# Mutating a nanobody against a Verrucomicrobiota cupin

The target is a cupin type-2 domain-containing protein from Verrucomicrobiota.

Target sequence: MDIVNIDQAEPFRTKDGSEIRELLAHRNSSIRSQSLAEARIPIGGSTMEHYHTKAEEIYYITHGTGRMKIGQAERDVRPGDAIAIPPGQAHKLWNTGEELLRLLCCCAPAYEHDDTIITELGQA

Starting nanobody, numbered sequentially rather than by an antibody scheme: QVQLQESGGGLVQAGGSLRLSCAASGSISSSDSMGWYRQAPGKQREFVAISISGRGYYAGSVKGRFTISRDNAKNTVYLQMNSLEPEDTAVYYCNVNVNMKFYWGQGTQVTVSA

The predicted pose of the binder on its target:
Amino acid sequence: MDIVNIDQAEPFRTKDGSEIRELLAHRNSSIRSQSLAEARIPIGGSTMEHYHTKAEEIYYITHGTGRMKIGQAERDVRPGDAIAIPPGQAHKLWNTGEELLRLLCCCAPAYEHDDTIITELGQA
Amino acid sequence: QVQLQESGGGLVQAGGSLRLSCAASGSISSSDSMGWYRQAPGKQREFVAISISGRGYYAGSVKGRFTISRDNAKNTVYLQMNSLEPEDTAVYYCNVNVNMKFYWGQGTQVTVSA
């Protein structure tokens, strides 16, 4: 039985302190067609704008508040919101609240680093 | 690199107002966040307000009393602080987030006397 508690998952950190914790994927379980991770975005932080070439994604906000951009559309998001992100759609999420923004990230097919294309302007 | 210069702090009586300014050097788009944090003695730094794409977001403790605004042509963010309370006493820090990097100002002291 493959059970991973978030408290035991090893984090991966980005440059601005964002934490990614892979919960279930093909690397650590019997799951083959999808993956689940938690992202944590610090107060005042954001993801880089990016898209996935293959994966569709669902974000589910569990704590905090944010601003989500997909293509040209922008919306405020809050705990309990589920966000559909089709493949090829550039997207960015900002933390707009006074606590750590925490969200689940579900990818199908499973998340791979090489499936992610950064589109953030002003990147050196 | 982004460099930040705060101004506008000082001493004020409770119920008074102050306006903080923060000028940024470098390239900052309207979708990059610019905002304000504060740190009181013996406490952790806390969020005050942030501006993204012409929208302002506020901590619950300052909502309705503080207003964030931004002049993108001048790369400057402002914090209008009204109805100040002694609990607002802190060093106020300007912050921007560009390309997942945080840049911080040196801070400006705000002191609210009873």

All structures and binding effects described here are computed predictions, not measurements.

## Design 1: S33A

If the binder is given S33A, it is predicted to bind the target better. Ser33, in CDR1, only grazes the target's Gly44, and alanine does the same, so the contacts do not explain the gain. One possibility is that the position is better off without a polar hydroxyl. This design becomes the parent sequence.

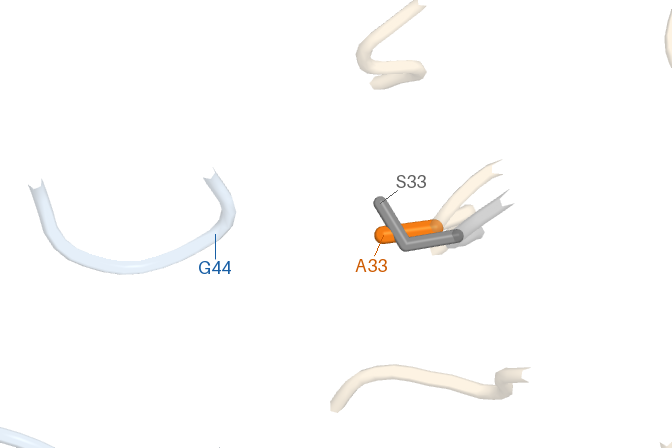
S33A beside the target's Gly44, with the old side chain in gray, the new one in orange and target residues in blue. These views use one predicted model apiece and draw its polar contacts as dashes; the text goes by what most predictions agree on, which may be fewer bonds.

## Design 2: F102H

The F102H variant is expected to roughly keep the affinity of the parent sequence. Phe102, in CDR3, lies against the target's loop residues Pro42, Gly44 and Gly45, while histidine keeps only Gly44. Elsewhere, the binder's Asn99 gains a hydrogen bond to the backbone of target Gly122, and its Met100 meets target Asp16. These additions may offset the smaller ring's reduced coverage. Phe102 stays.

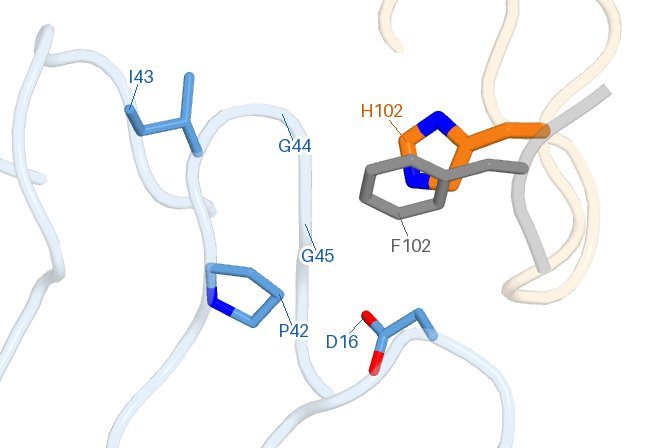
F102H with target residues Asp16, Pro42, Ile43, Gly44 and Gly45.

## Design 3: I52V

With I52V, predicted affinity falls far below that of the parent sequence. Ile52, in CDR2, rests against Trp94 on a target strand. Valine is just one carbon shorter, yet the variant cannot be placed on the target with confidence. The fit against the tryptophan probably depends on isoleucine's exact shape, and Ile52 is kept.

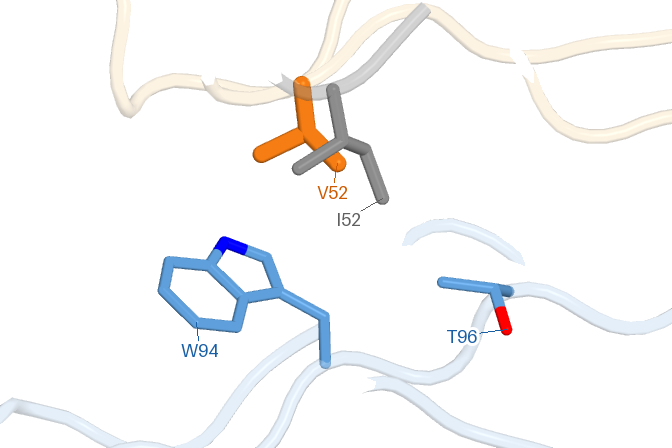
I52V near the target's Trp94 and Thr96.

## Design 4: N99G

The N99G variant shows improved binding in the model. Asn99, in CDR3, leans on the target's Met48. Glycine merely brushes target Met48, Glu120 and Gln123, and the binder's neighboring Met100 takes up the packing on Met48. Having no side chain, glycine may let the loop settle more comfortably. N99G joins S33A in the parent sequence.

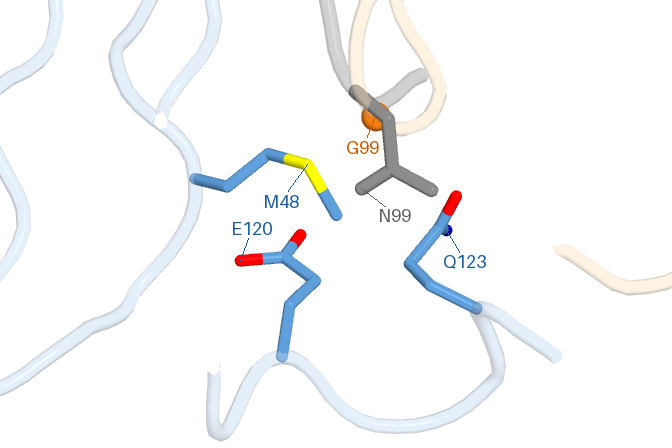
N99G with the target's Met48, Glu120 and Gln123.

## Design 5: S31K

Given S31K, the binder is predicted to bind less well. Ser31, in CDR1, hydrogen-bonds through its backbone to the target's Trp94. Lysine keeps that bond and adds a salt bridge to target Glu49, but also brings its positive charge close to target Lys69. CDR3 contacts shift too, with the binder's Met100 leaving target Met48 for Ser18. Repulsion, or the cost of immobilizing a long side chain, may outweigh the salt bridge. Ser31 stays.

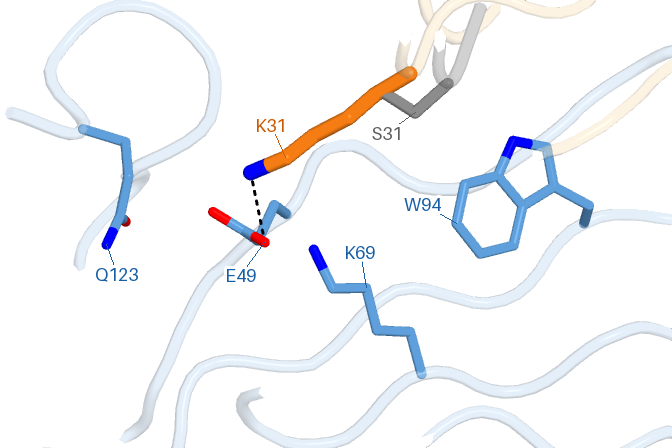
S31K among target residues Glu49, Lys69, Trp94 and Gln123.

## Design 6: G99I

The G99I variant is predicted to lose affinity. Where the binder's glycine makes only glancing contacts, isoleucine presses against the target's Gly122 and Gln123, so more contact need not mean a better design. Since glycine outperforms both asparagine and isoleucine, the loop probably benefits from flexibility or free space here. Gly99 is kept.

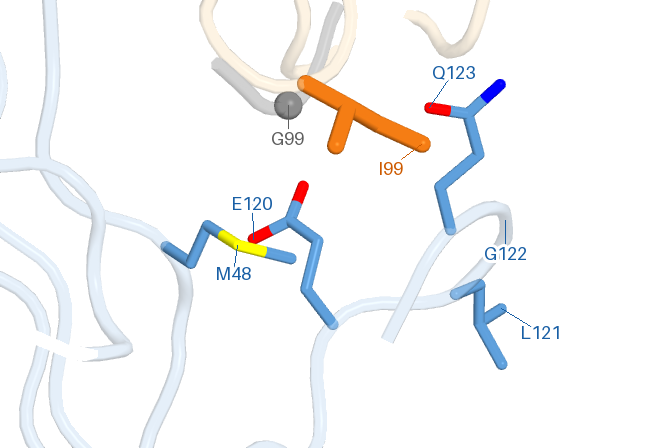
G99I alongside the target's Met48 and its stretch from Glu120 to Gln123.

## Design 7: I52F

For I52F, computed affinity drops sharply. An aromatic ring might seem a natural partner for the target's Trp94, but replacing the isoleucine that lies against it leaves no reliable binding pose. With both a smaller and a larger hydrophobic residue faring badly, shape appears to matter as well as greasiness. Ile52 remains.

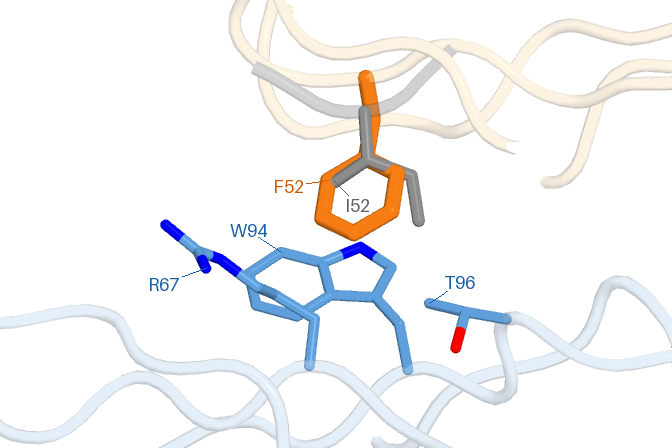
I52F laid onto the parent's pose, with target residues Arg67, Trp94 and Thr96.

## Design 8: R55S

The R55S variant shows greatly reduced binding in the prediction. Arg55, in CDR2, forms a salt bridge with the target's Asp76 and packs against target Arg67 despite their like charges. Serine loses the salt bridge and hardly reaches Arg67. The attraction to Asp76 is apparently worth much more than relief from the neighboring positive charge. Arg55 stays.

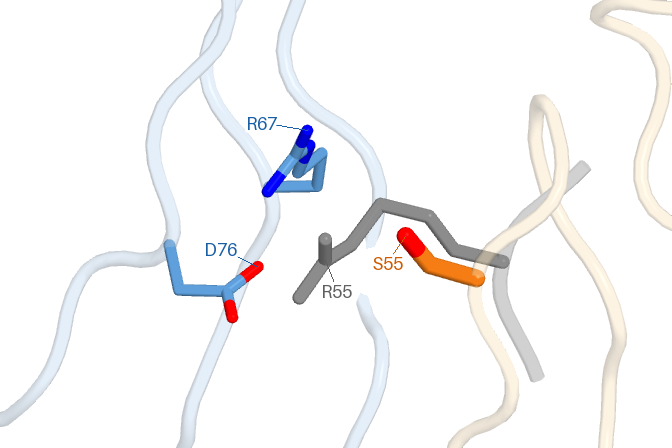
R55S with the target's Arg67 and Asp76.

## Design 9: F102G

If the binder carries F102G, it is expected to bind far worse. In the parent sequence, the Phe102 ring covers the target's Gly44 and Gly45, whereas glycine makes no lasting contact. Glycines in a target leave backbone exposed for a flat ring to lie on, which may be why histidine is tolerated and an empty position is not. Phe102 is retained.

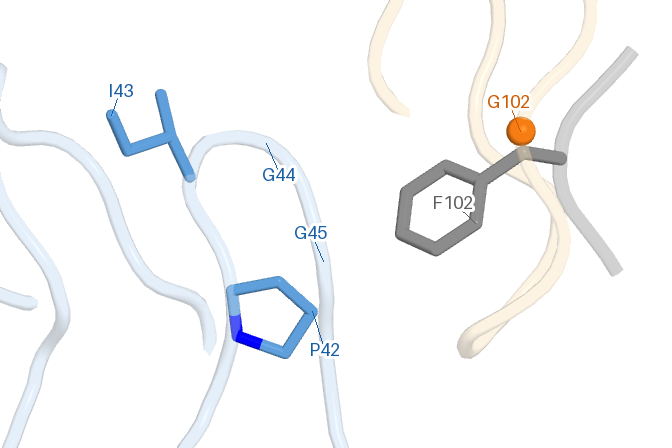
F102G beside the target loop from Pro42 to Gly45.

## Design 10: I52D

The I52D variant is expected to lose a great deal of affinity. It swaps the hydrophobic partner of the target's Trp94 for a short, charged side chain, and no dependable pose emerges. Aspartate lacks isoleucine's shape, and burying its carboxylate would probably be costly as well. The parent sequence keeps Ile52.

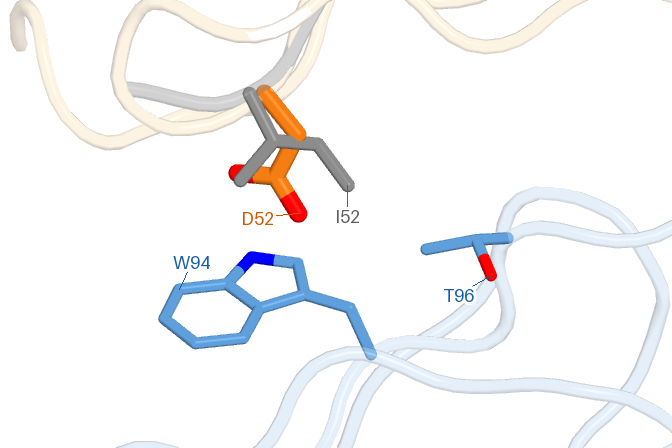
I52D superimposed on the parent's pose, near the target's Trp94 and Thr96.

## Design 11: S53D

Under S53D, predicted affinity is much diminished. Ser53, in CDR2, sits at the edge of contact with the target's Glu74, and the aspartate variant has no trustworthy placement on the target. Repulsion between two carboxylates is a plausible cause: even a lightly touching position can be sensitive to charge. Ser53 stays.

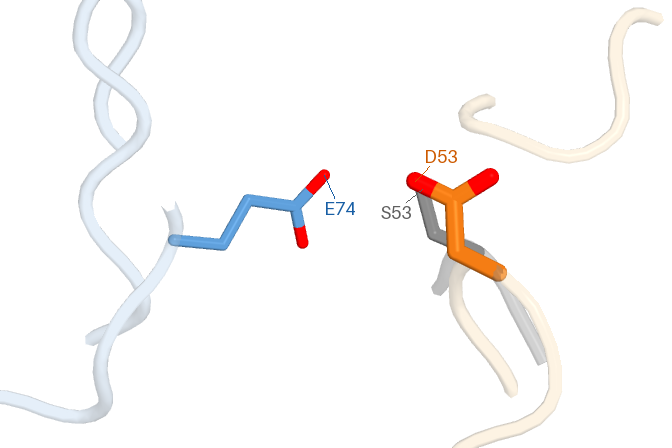
S53D next to the target's Glu74.

## Design 12: A59Y

The A59Y variant shows weaker binding in the model. Ala59, in CDR2, skims the target's Glu98, and tyrosine packs against it. The binder also gains hydrogen bonds to the backbone of target Ile43 and Ser46, but its Tyr57 stops packing on target Asp76 and its Met100 leaves target Met48. The bulky ring may shift the binder away from more valuable contacts. Ala59 is kept.

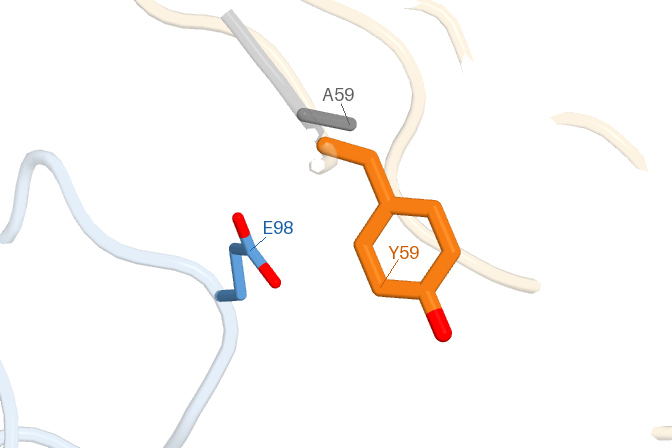
A59Y with the target's Glu98.

## Design 13: R55Y

Given R55Y, the binder is predicted to bind much more weakly. Tyrosine is large, but it has no positive charge to replace arginine's salt bridge with the target's Asp76, and the model finds no convincing pose. Together with the serine result, this suggests that bulk cannot stand in for charge. Arg55 remains.

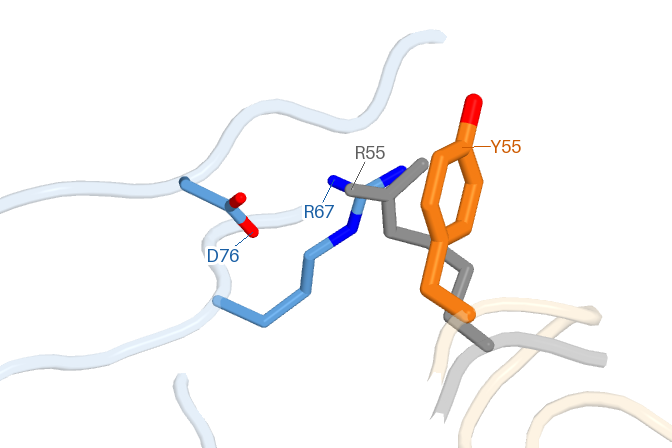
R55Y near target residues Arg67 and Asp76.

## Design 14: V98K

The V98K variant is predicted to gain affinity. Val98, in CDR3, scarcely meets the target's Gln123, and lysine has no persistent target contact at all. The differences appear elsewhere: the binder's Ile50 and Asn97 now pack on target Gly44, and its Ser53 hydrogen-bonds to target Glu74, while Met100 loses target Met48. The benefit seems indirect, perhaps a small reseating of the binder. The parent sequence now carries S33A/V98K/N99G.

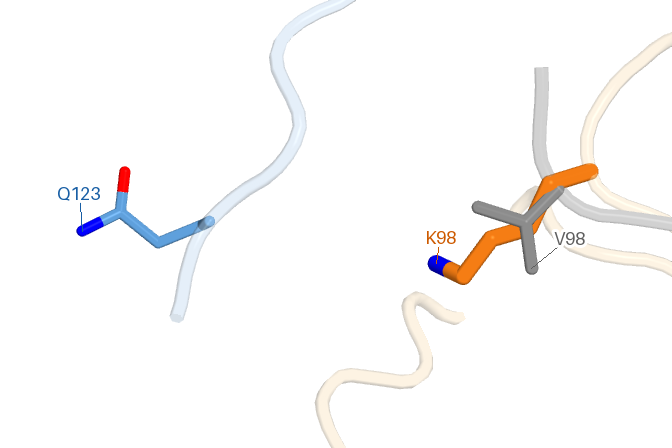
V98K with the target's Gln123.

## Design 15: R55Y

With R55Y on this new parent sequence, expected affinity again falls steeply. The mutation removes the salt bridge to the target's Asp76, and once more no credible pose results. Whatever Lys98 contributes, it does not appear to relieve the binder's dependence on that charge pair. Arg55 stays.

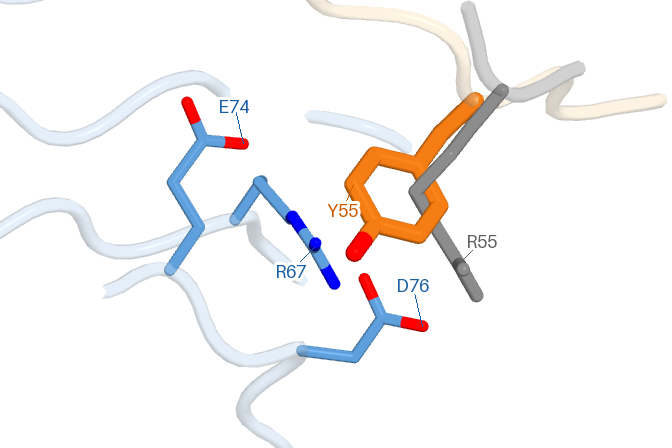
R55Y laid onto the parent's pose, with the target's Arg67, Glu74 and Asp76.

## Design 16: A33G

The A33G variant shows essentially unchanged binding in the prediction. Glycine gives up alanine's faint contact with the target's Gly44 at no evident cost. This supports the idea that the earlier gain comes from removing serine's hydroxyl, rather than from anything alanine's methyl group touches. Ala33 is kept.

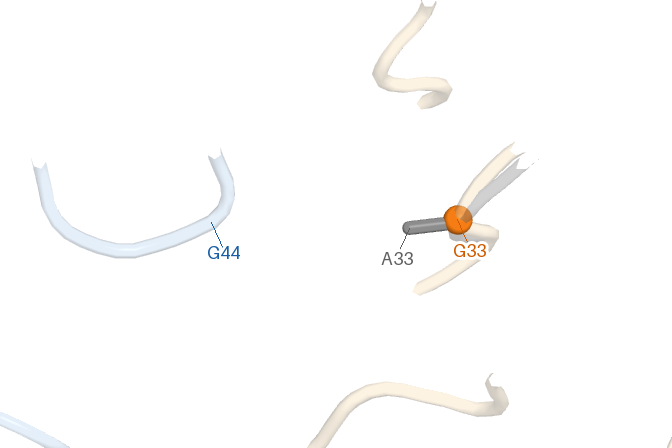
A33G beside the target's Gly44.

## Design 17: R55K

If the binder is given R55K, it is expected to bind about as well as before. Lysine preserves the salt bridge to the target's Asp76 and remains near target Arg67, though it no longer packs against it. Set beside serine and tyrosine, this points to a long, positively charged side chain as the requirement. With no gain, Arg55 stays.

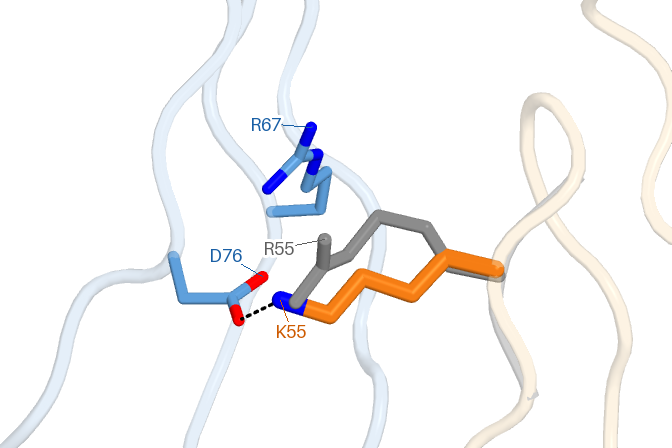
R55K with the target's Arg67 and Asp76.

## Design 18: Y57I

The Y57I variant is expected to suffer a large loss of affinity. Tyr57, in CDR2, hydrogen-bonds to the target's Asp76 and lies against both Asp76 and Thr96. With isoleucine, the complex cannot be modelled confidently. The hydroxyl and the ring disappear together, so their contributions cannot be separated. Tyr57 is retained.

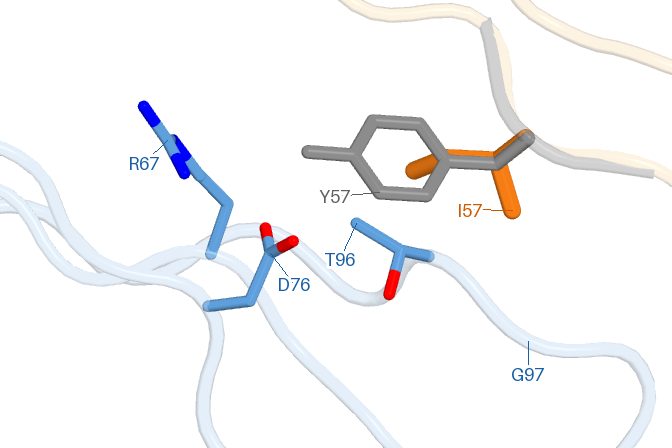
Y57I superimposed on the parent's pose, with target residues Arg67, Asp76, Thr96 and Gly97.

## The final design: S33A/V98K/N99G

The best sequence is design 14, which has a confidently modelled interface and is predicted to bind far better than the starting nanobody.

Final sequence: QVQLQESGGGLVQAGGSLRLSCAASGSISSSDAMGWYRQAPGKQREFVAISISGRGYYAGSVKGRFTISRDNAKNTVYLQMNSLEPEDTAVYYCNVNKGMKFYWGQGTQVTVSA

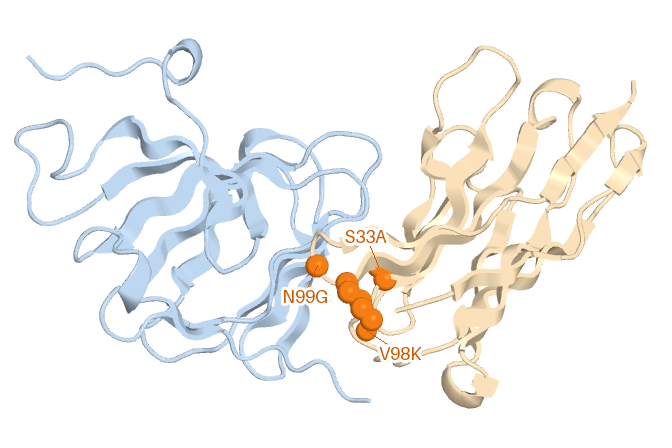
The whole final complex, with the target in pale blue, the binder in pale orange and the side chains that differ from the start as orange spheres.

## What this target wants from a binder

The predictions favor a closely fitted CDR2 against the target's strands. Binder position 52 wants isoleucine against target Trp94, and valine, phenylalanine and aspartate all fare very badly. Position 55 wants arginine or lysine to pair with target Asp76, which Tyr57 also engages. Ser53 offers a small, neutral hydrogen-bond partner for target Glu74.

Over the target's loop from Pro42 to Ser46, the predictions favor a ring at binder position 102, either phenylalanine or histidine. The binder's Phe47, Ile50, Asn97 and Met100 also contact this loop, though their importance is untested. Around these contacts, the preferred residues are glycine at 99, alanine or glycine at 33, and lysine at 98, which seems to act indirectly.

The predictions argue against a negative charge at binder position 53, a neutral residue at 55, and stripping the ring from 57 or 102. They also disfavor reaching for extra contacts with Lys31, Tyr59 or Ile99, each of which touches more of the target yet lowers the predicted affinity.